# Substitutions in a minibinder against an AfsR/SARP family regulator

The target is an AfsR/SARP family transcriptional regulator from Micromonospora, possibly a single domain of it.

Target sequence: MGTPKQQLVLVMLALHGGRVVTTDALVDELWPEQPPRSAVANVRTYAGNLRRAFERQNGPTIVRLPGGYRIDLTDE

Starting binder sequence: SQYEKIAALIRRIARRFRRLPADDEESTKYVKQFIAVLEFLKRFVAPSASADDDDDDDDDNRYLYNVLKEAIDDLKEIRRRFRRR

Backbone model:
Amino acid sequence: MGTPKQQLVLVMLALHGGRVVTTDALVDELWPEQPPRSAVANVRTYAGNLRRAFERQNGPTIVRLPGGYRIDLTDE
Amino acid sequence: SQYEKIAALIRRIARRFRRLPADDEESTKYVKQFIAVLEFLKRFVAPSASADDDDDDDDDNRYLYNVLKEAIDDLKEIRRRFRRR
């Protein structure tokens, strides 16, 4: 299922209830003190991994948008 | 470990939902959505019902699974409170 940081991305998206979570907000939660130079790319990778995992299980969809990400739940 | 950080965050969010007003439809939607996400995450970390004896990471997965189970149970009680209005 991926790393704890990837799991944190999932929890943050769910907490916001399908609203867009900005990339900056995700970076700040994952690395509160000193994000790596690749932080934005890492977040993109985590979201992609989650999206692919959910596709295999007919789970919720993670939508990438210009400013961030959101989770679309199938049972709304 | 980082699993403990995830567990602490999940518990903190569940406590936040416990404080939300029961009449708030937006809060009811968010609790329902959060439960659904936790149930999906729980499936990914669930111990195999079939015997998978090769996985040395079972203790970390079992720990997170139990935290998720407890959080889901708590959130379902919170959701039931919202419905009983």

Every structure and binding outcome here comes from computation rather than experiment.

## Variant 1: R to F at position 16, K to Q at position 32

Problem: Does this pair improve or worsen binding?

Solution: It worsens predicted binding. Each of the binder's first two helices loses a positive charge, but neither the start nor the variant docks reliably, so contacts cannot explain the drop. The start remains the working design.

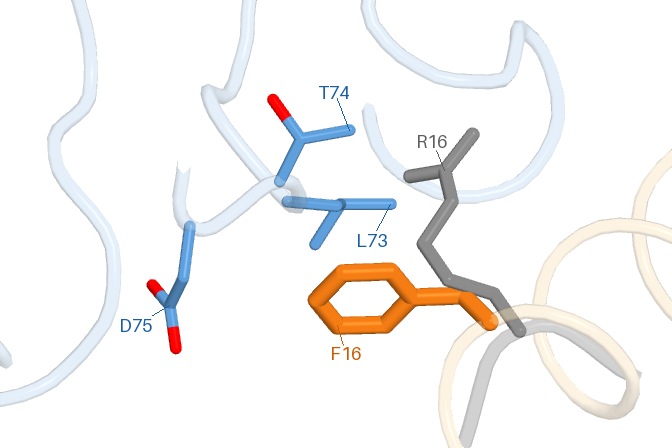
R to F at position 16 with target L73, T74 and D75, the old binder overlaid on the new pose (old side chain gray, new orange, target residues blue). Dashes in these pictures mark polar contacts in a single prediction; the text counts only contacts that most of the models share.

## Variant 2: F to W at position 44

Problem: If built, would this variant beat the working design?

Solution: Probably not; they are predicted to be about even. A larger aromatic ring on helix 2 leaves the binder's placement uncertain, and it is not kept.

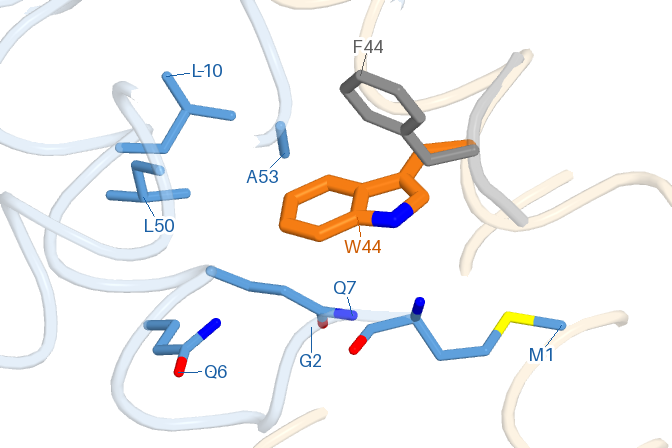
F to W at position 44, with target M1, Q7 and L50.

## Variant 3: Y to E at position 30, F to S at position 44

Problem: Rate this pair: helps, hurts or neutral?

Solution: Neutral, by prediction. Two helix 2 aromatics give way to an acid and a small polar residue, and no clear binding mode emerges. Neither is kept.

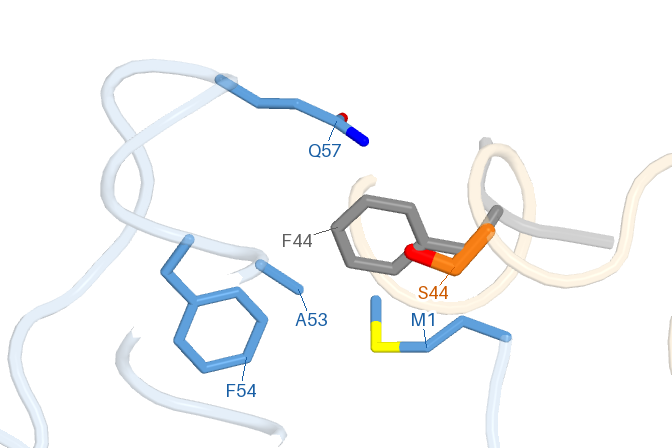
F to S at position 44, with target M1, F54 and Q57.

## Variant 4: L to I at position 9, F to D at position 17

Problem: Does this variant show enhanced affinity over the working design?

Solution: No, computed affinity is comparable. Helix 1 trades a leucine for its isomer and a ring for a negative charge, still without dependable contacts. The working design stands.

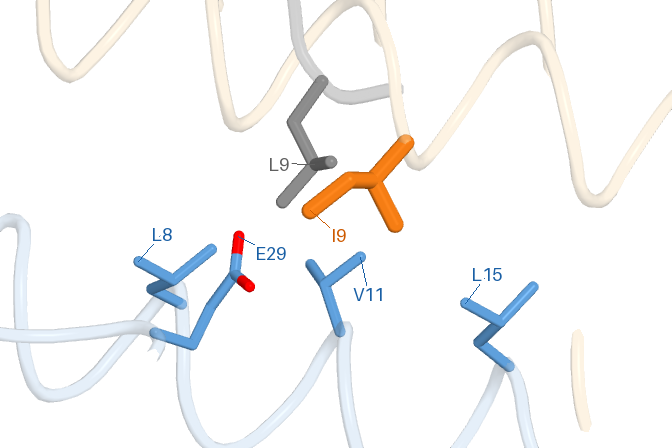
L to I at position 9, with target L8, V11 and L15.

## Variant 5: K to R at position 29

Problem: Should this substitution be avoided?

Solution: Not necessarily; it is modelled as neutral. Helix 2 retains its charge and the docking remains unresolved, so lysine stays.

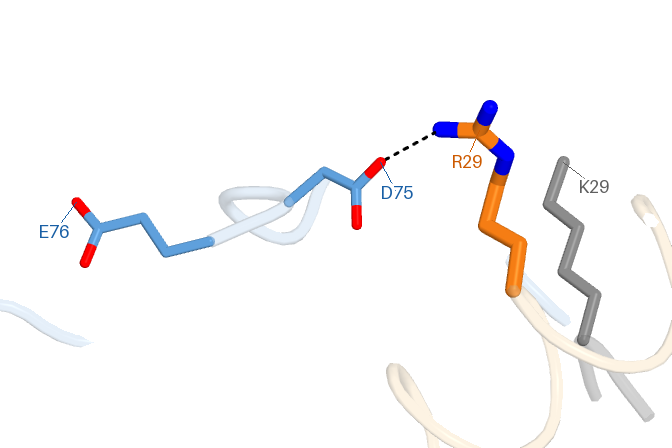
K to R at position 29, with target D75 and E76.

## Variant 6: V to A at position 37, F to W at position 44

Problem: Can you tell whether this pair improves or worsens binding?

Solution: Neither; the prediction looks neutral. One helix 2 side chain shrinks and another grows without settling the binder on the target. Both are set aside.

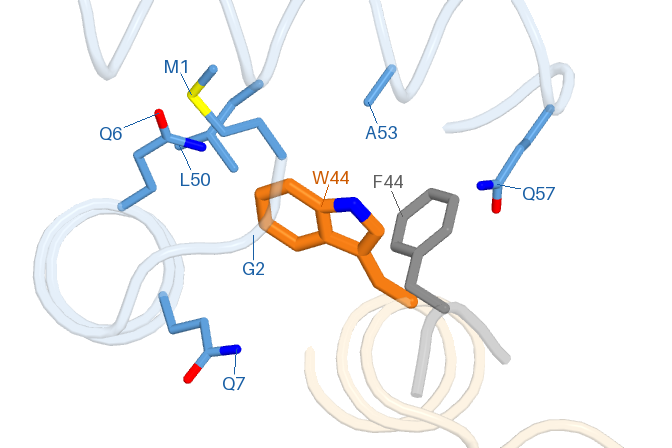
F to W at position 44, with target M1, Q7 and Q57.

## Variant 7: E to W at position 26, F to E at position 34

Problem: Would this variant, once made, outbind the working design?

Solution: Probably not; a near tie is expected. An acid and an aromatic effectively swap places along helix 2, with no trustworthy interface before or after. Nothing carries forward.

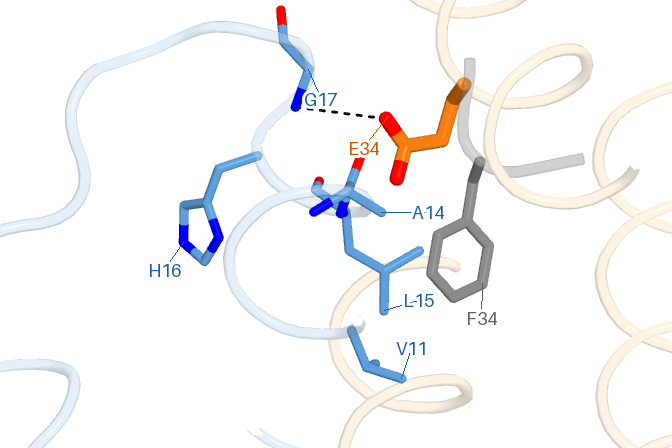
F to E at position 34, with target V11, A14 and L15.

## Variant 8: E to R at position 26

Problem: Is this substitution helpful, harmful or neutral?

Solution: Neutral in the computation. Reversing this helix 2 charge yields no convincing placement, so glutamate stays.

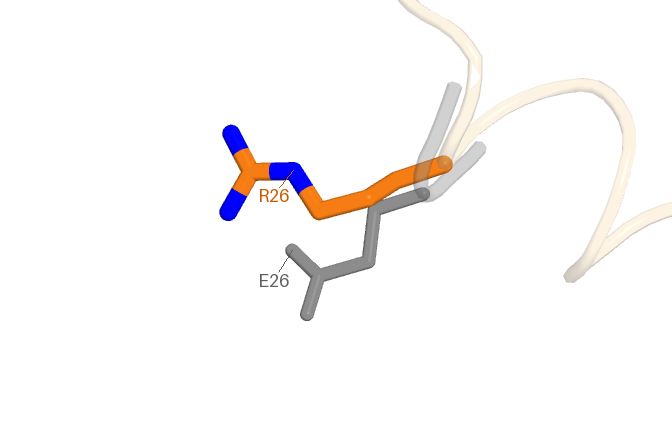
E to R at position 26, the old binder overlaid on the new pose, with no target residue near enough to draw.

## Variant 9: Q to A at position 33

Problem: Is affinity enhanced relative to the working design?

Solution: No, predicted affinity is similar. Trimming this polar helix 2 side chain to a methyl group leaves the binding mode undefined, and the change is dropped.

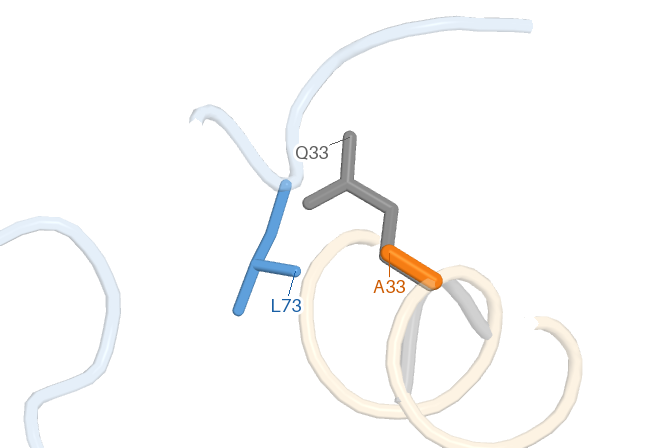
Q to A at position 33 with target L73, the old binder overlaid on the new pose.

## Variant 10: F to L at position 44

Problem: Is this a substitution to avoid?

Solution: Not necessarily; its predicted effect is neutral. Leucine keeps this helix 2 site hydrophobic without a ring, but the docking is still uncertain. The start remains the working design.

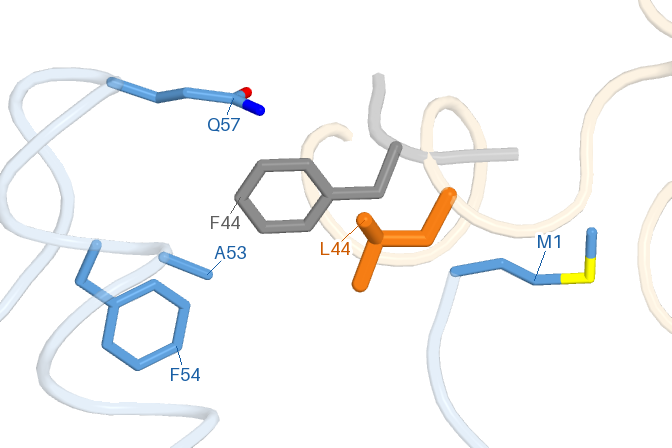
F to L at position 44, with target M1, A53 and F54.

## Variant 11: Q to D at position 2

Problem: Does this substitution strengthen or weaken binding?

Solution: It strengthens predicted binding, and the binder now takes a well-defined position. At the start of helix 1, D2 rests against target P4 and forms a salt bridge with target K5. Uncharged glutamine cannot make that bridge, which plausibly anchors the helix. D2 enters the working design.

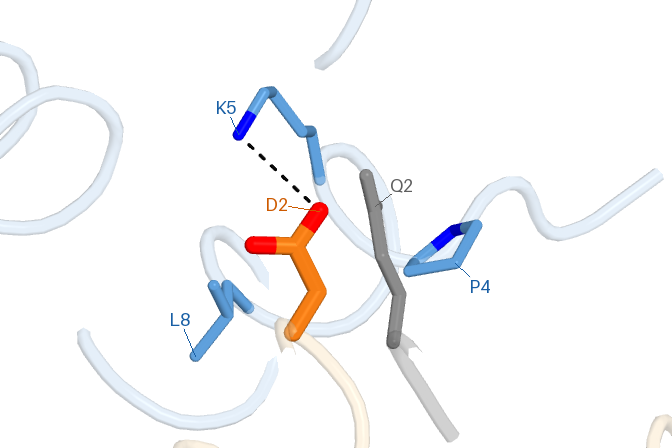
Q to D at position 2, with target P4, K5 and L8.

## Variant 12: D to E at position 2, L to S at position 9

Problem: Assuming this variant were built, would it beat the working design?

Solution: Probably not; it is predicted to fall short, and its placement becomes uncertain. Previously, binder D2 met target P4 and K5, while binder L9, also on helix 1, lay against target V11. The longer acid may fit poorly, or polar serine may forfeit a hydrophobic contact; the pair cannot separate these explanations. Neither is kept.

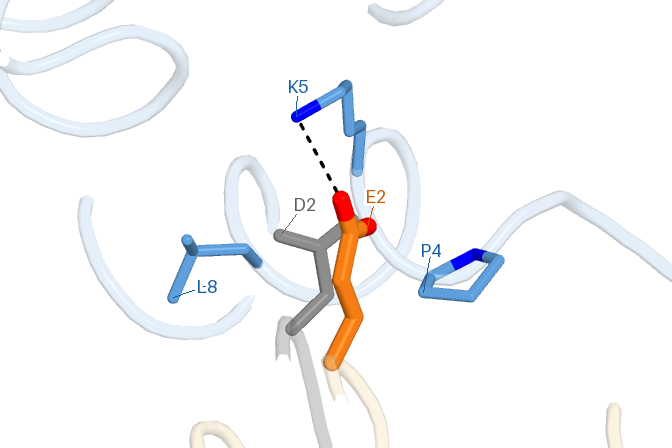
D to E at position 2, with target P4, K5 and L8.

## Variant 13: K to R at position 29, F to I at position 34

Problem: Rate these substitutions: do they help, hurt or change little?

Solution: They help predicted binding. On helix 2, F34 contacts target A14, whereas I34 reaches both A14 and L73. Binder K29 has no consistent partner, and R29 only grazes target T74. Branched isoleucine may fit the hydrophobic patch better, but it is never tried alone, and arginine's neutral result in variant 5 comes from an unreliably docked design. Both carry forward.

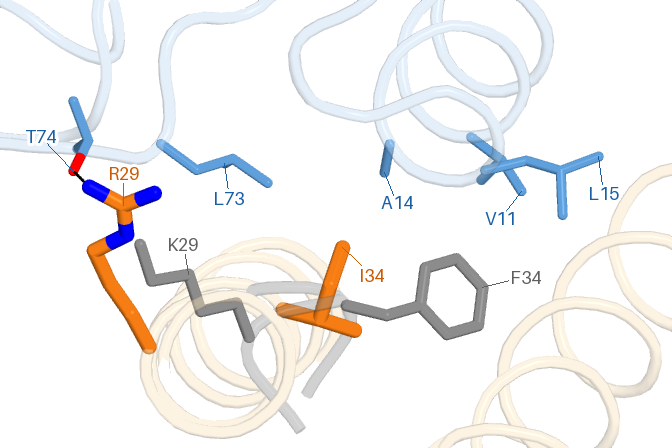
F to I at position 34 and K to R at position 29, with target A14, L73 and T74.

## Variant 14: Y to K at position 30

Problem: Does this variant have higher affinity than the working design?

Solution: Yes, predicted affinity is greatly enhanced. On helix 2, Y30 hydrogen-bonds to the backbone of target L15 and leans on target G17 and L73, while K30 merely brushes L73. New contacts appear elsewhere: binder I13, F17 and V37 meet target V11, L73 and F54, respectively. The bulky ring may prop the surfaces apart, with flexible lysine letting both helices settle closer. K30 is kept.

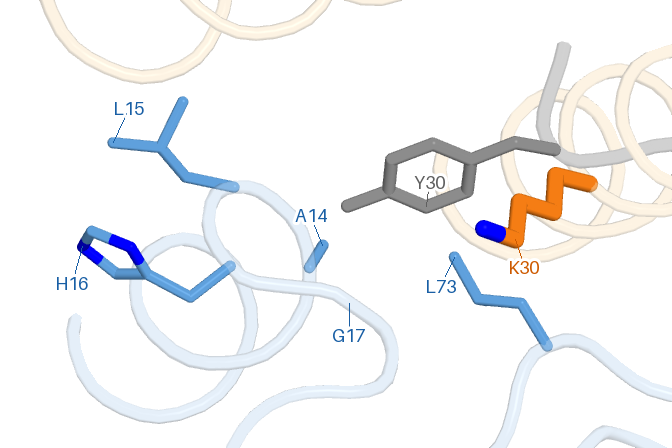
Y to K at position 30, with target L15, G17 and L73.

## Variant 15: L to A at position 9, F to Y at position 44

Problem: Should this pair be avoided?

Solution: Yes, predicted binding drops sharply. Binder L9 contacts target V11 and M12, but A9 reaches only V11. Binder Y44 retains phenylalanine's contact with target M1 and adds G2 and Q7. Meanwhile, binder D2 loses its packing against target K5 and L8, and binder F17 leaves target L73. Shortening L9 may loosen helix 1, though tyrosine could also shift the binder. Both are discarded.

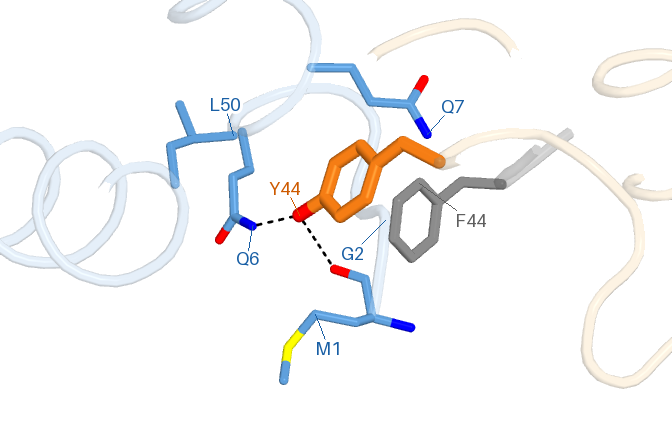
F to Y at position 44, with target M1, G2 and Q7.

## Variant 16: K to I at position 5

Problem: Can you tell whether this substitution improves or worsens binding?

Solution: It greatly worsens modelled binding. On helix 1, binder K5 hydrogen-bonds to the backbone of target E29. Isoleucine sits against target L8, but its side chain cannot donate that bond. Binder D2 also loses target L8, and binder F17 and I34 both lose target L73. The lysine's bond may therefore help align the wider interface. K5 stays.

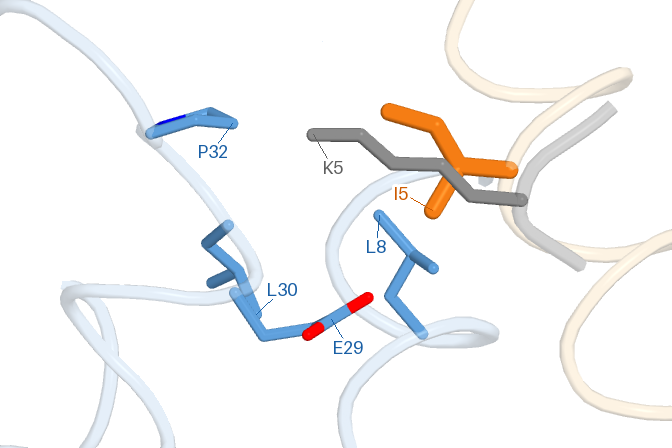
K to I at position 5, with target L8, E29 and P32.

## Variant 17: Q to K at position 33, F to S at position 40

Problem: If made, would this variant outperform the working design?

Solution: Most likely, yes; predicted binding improves. Both sites lie on helix 2. Binder Q33 touches target L73 and hydrogen-bonds to the T74 backbone. K33 keeps the L73 contact and engages target D75 through packing, a backbone hydrogen bond and a salt bridge. Binder F40 lies against target L10, A53, F54 and Q57, whereas S40 simply hydrogen-bonds to Q57.

Elsewhere, binder L41 gains target M1 and binder F44 gains target G2, while binder I6 loses target Q7. The new polar interactions may outweigh the lost packing, but neither substitution can be credited alone. Both are kept.

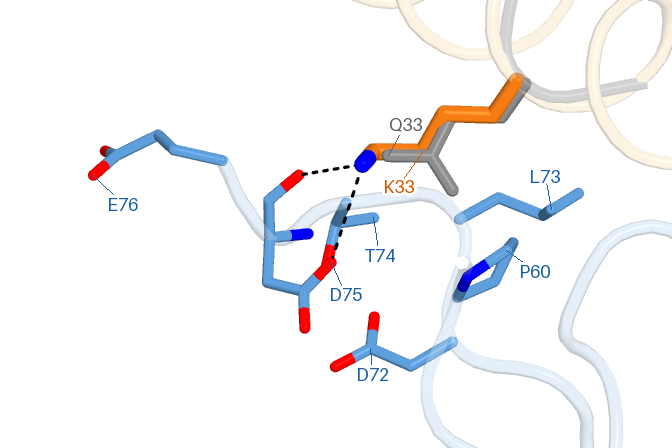
Q to K at position 33, with target L73, T74 and D75.

## What this target wants from a binder

Variant 17 is the best design overall, with a confidently modelled interface and far better predicted binding than the start. It carries D2, R29, K30, K33, I34 and S40.

Final sequence: SDYEKIAALIRRIARRFRRLPADDEESTRKVKKIIAVLESLKRFVAPSASADDDDDDDDDNRYLYNVLKEAIDDLKEIRRRFRRR

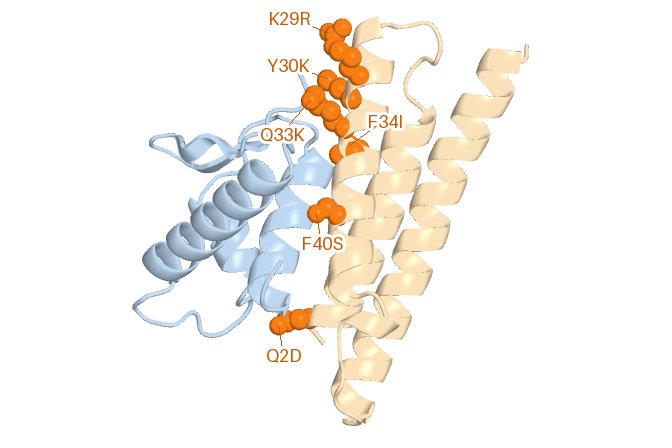
The final complex, with the target pale blue, the binder pale orange and side chains that differ from the start as orange spheres.

The predictions favor a hydrophobic face spread across two helices. On helix 1, binder I6, L9 and I13 cover target L8, V11, M12, A14 and L15, and binder F17 reaches target L73. On helix 2, binder I34 meets target A14 and L73, binder V37 meets target L10, F54 and P60, and binder L41 and F44 lie against target M1.

Around that face, they favor matched polar groups: aspartate at position 2 for target K5, and lysine at position 5 for the target E29 backbone. Lysine at 33 for target D75 and serine at 40 for target Q57 are supported as a pair. Binder R16 and R43 add hydrogen bonds to the target L15 backbone and target Q57, respectively.

The predictions argue against tyrosine in place of lysine at position 30, and against isoleucine at 5. Shrinking L9 also looks risky, although both such variants carry a second substitution. They favor the fit of the whole interface, even when an individual side chain ends up touching less of the target.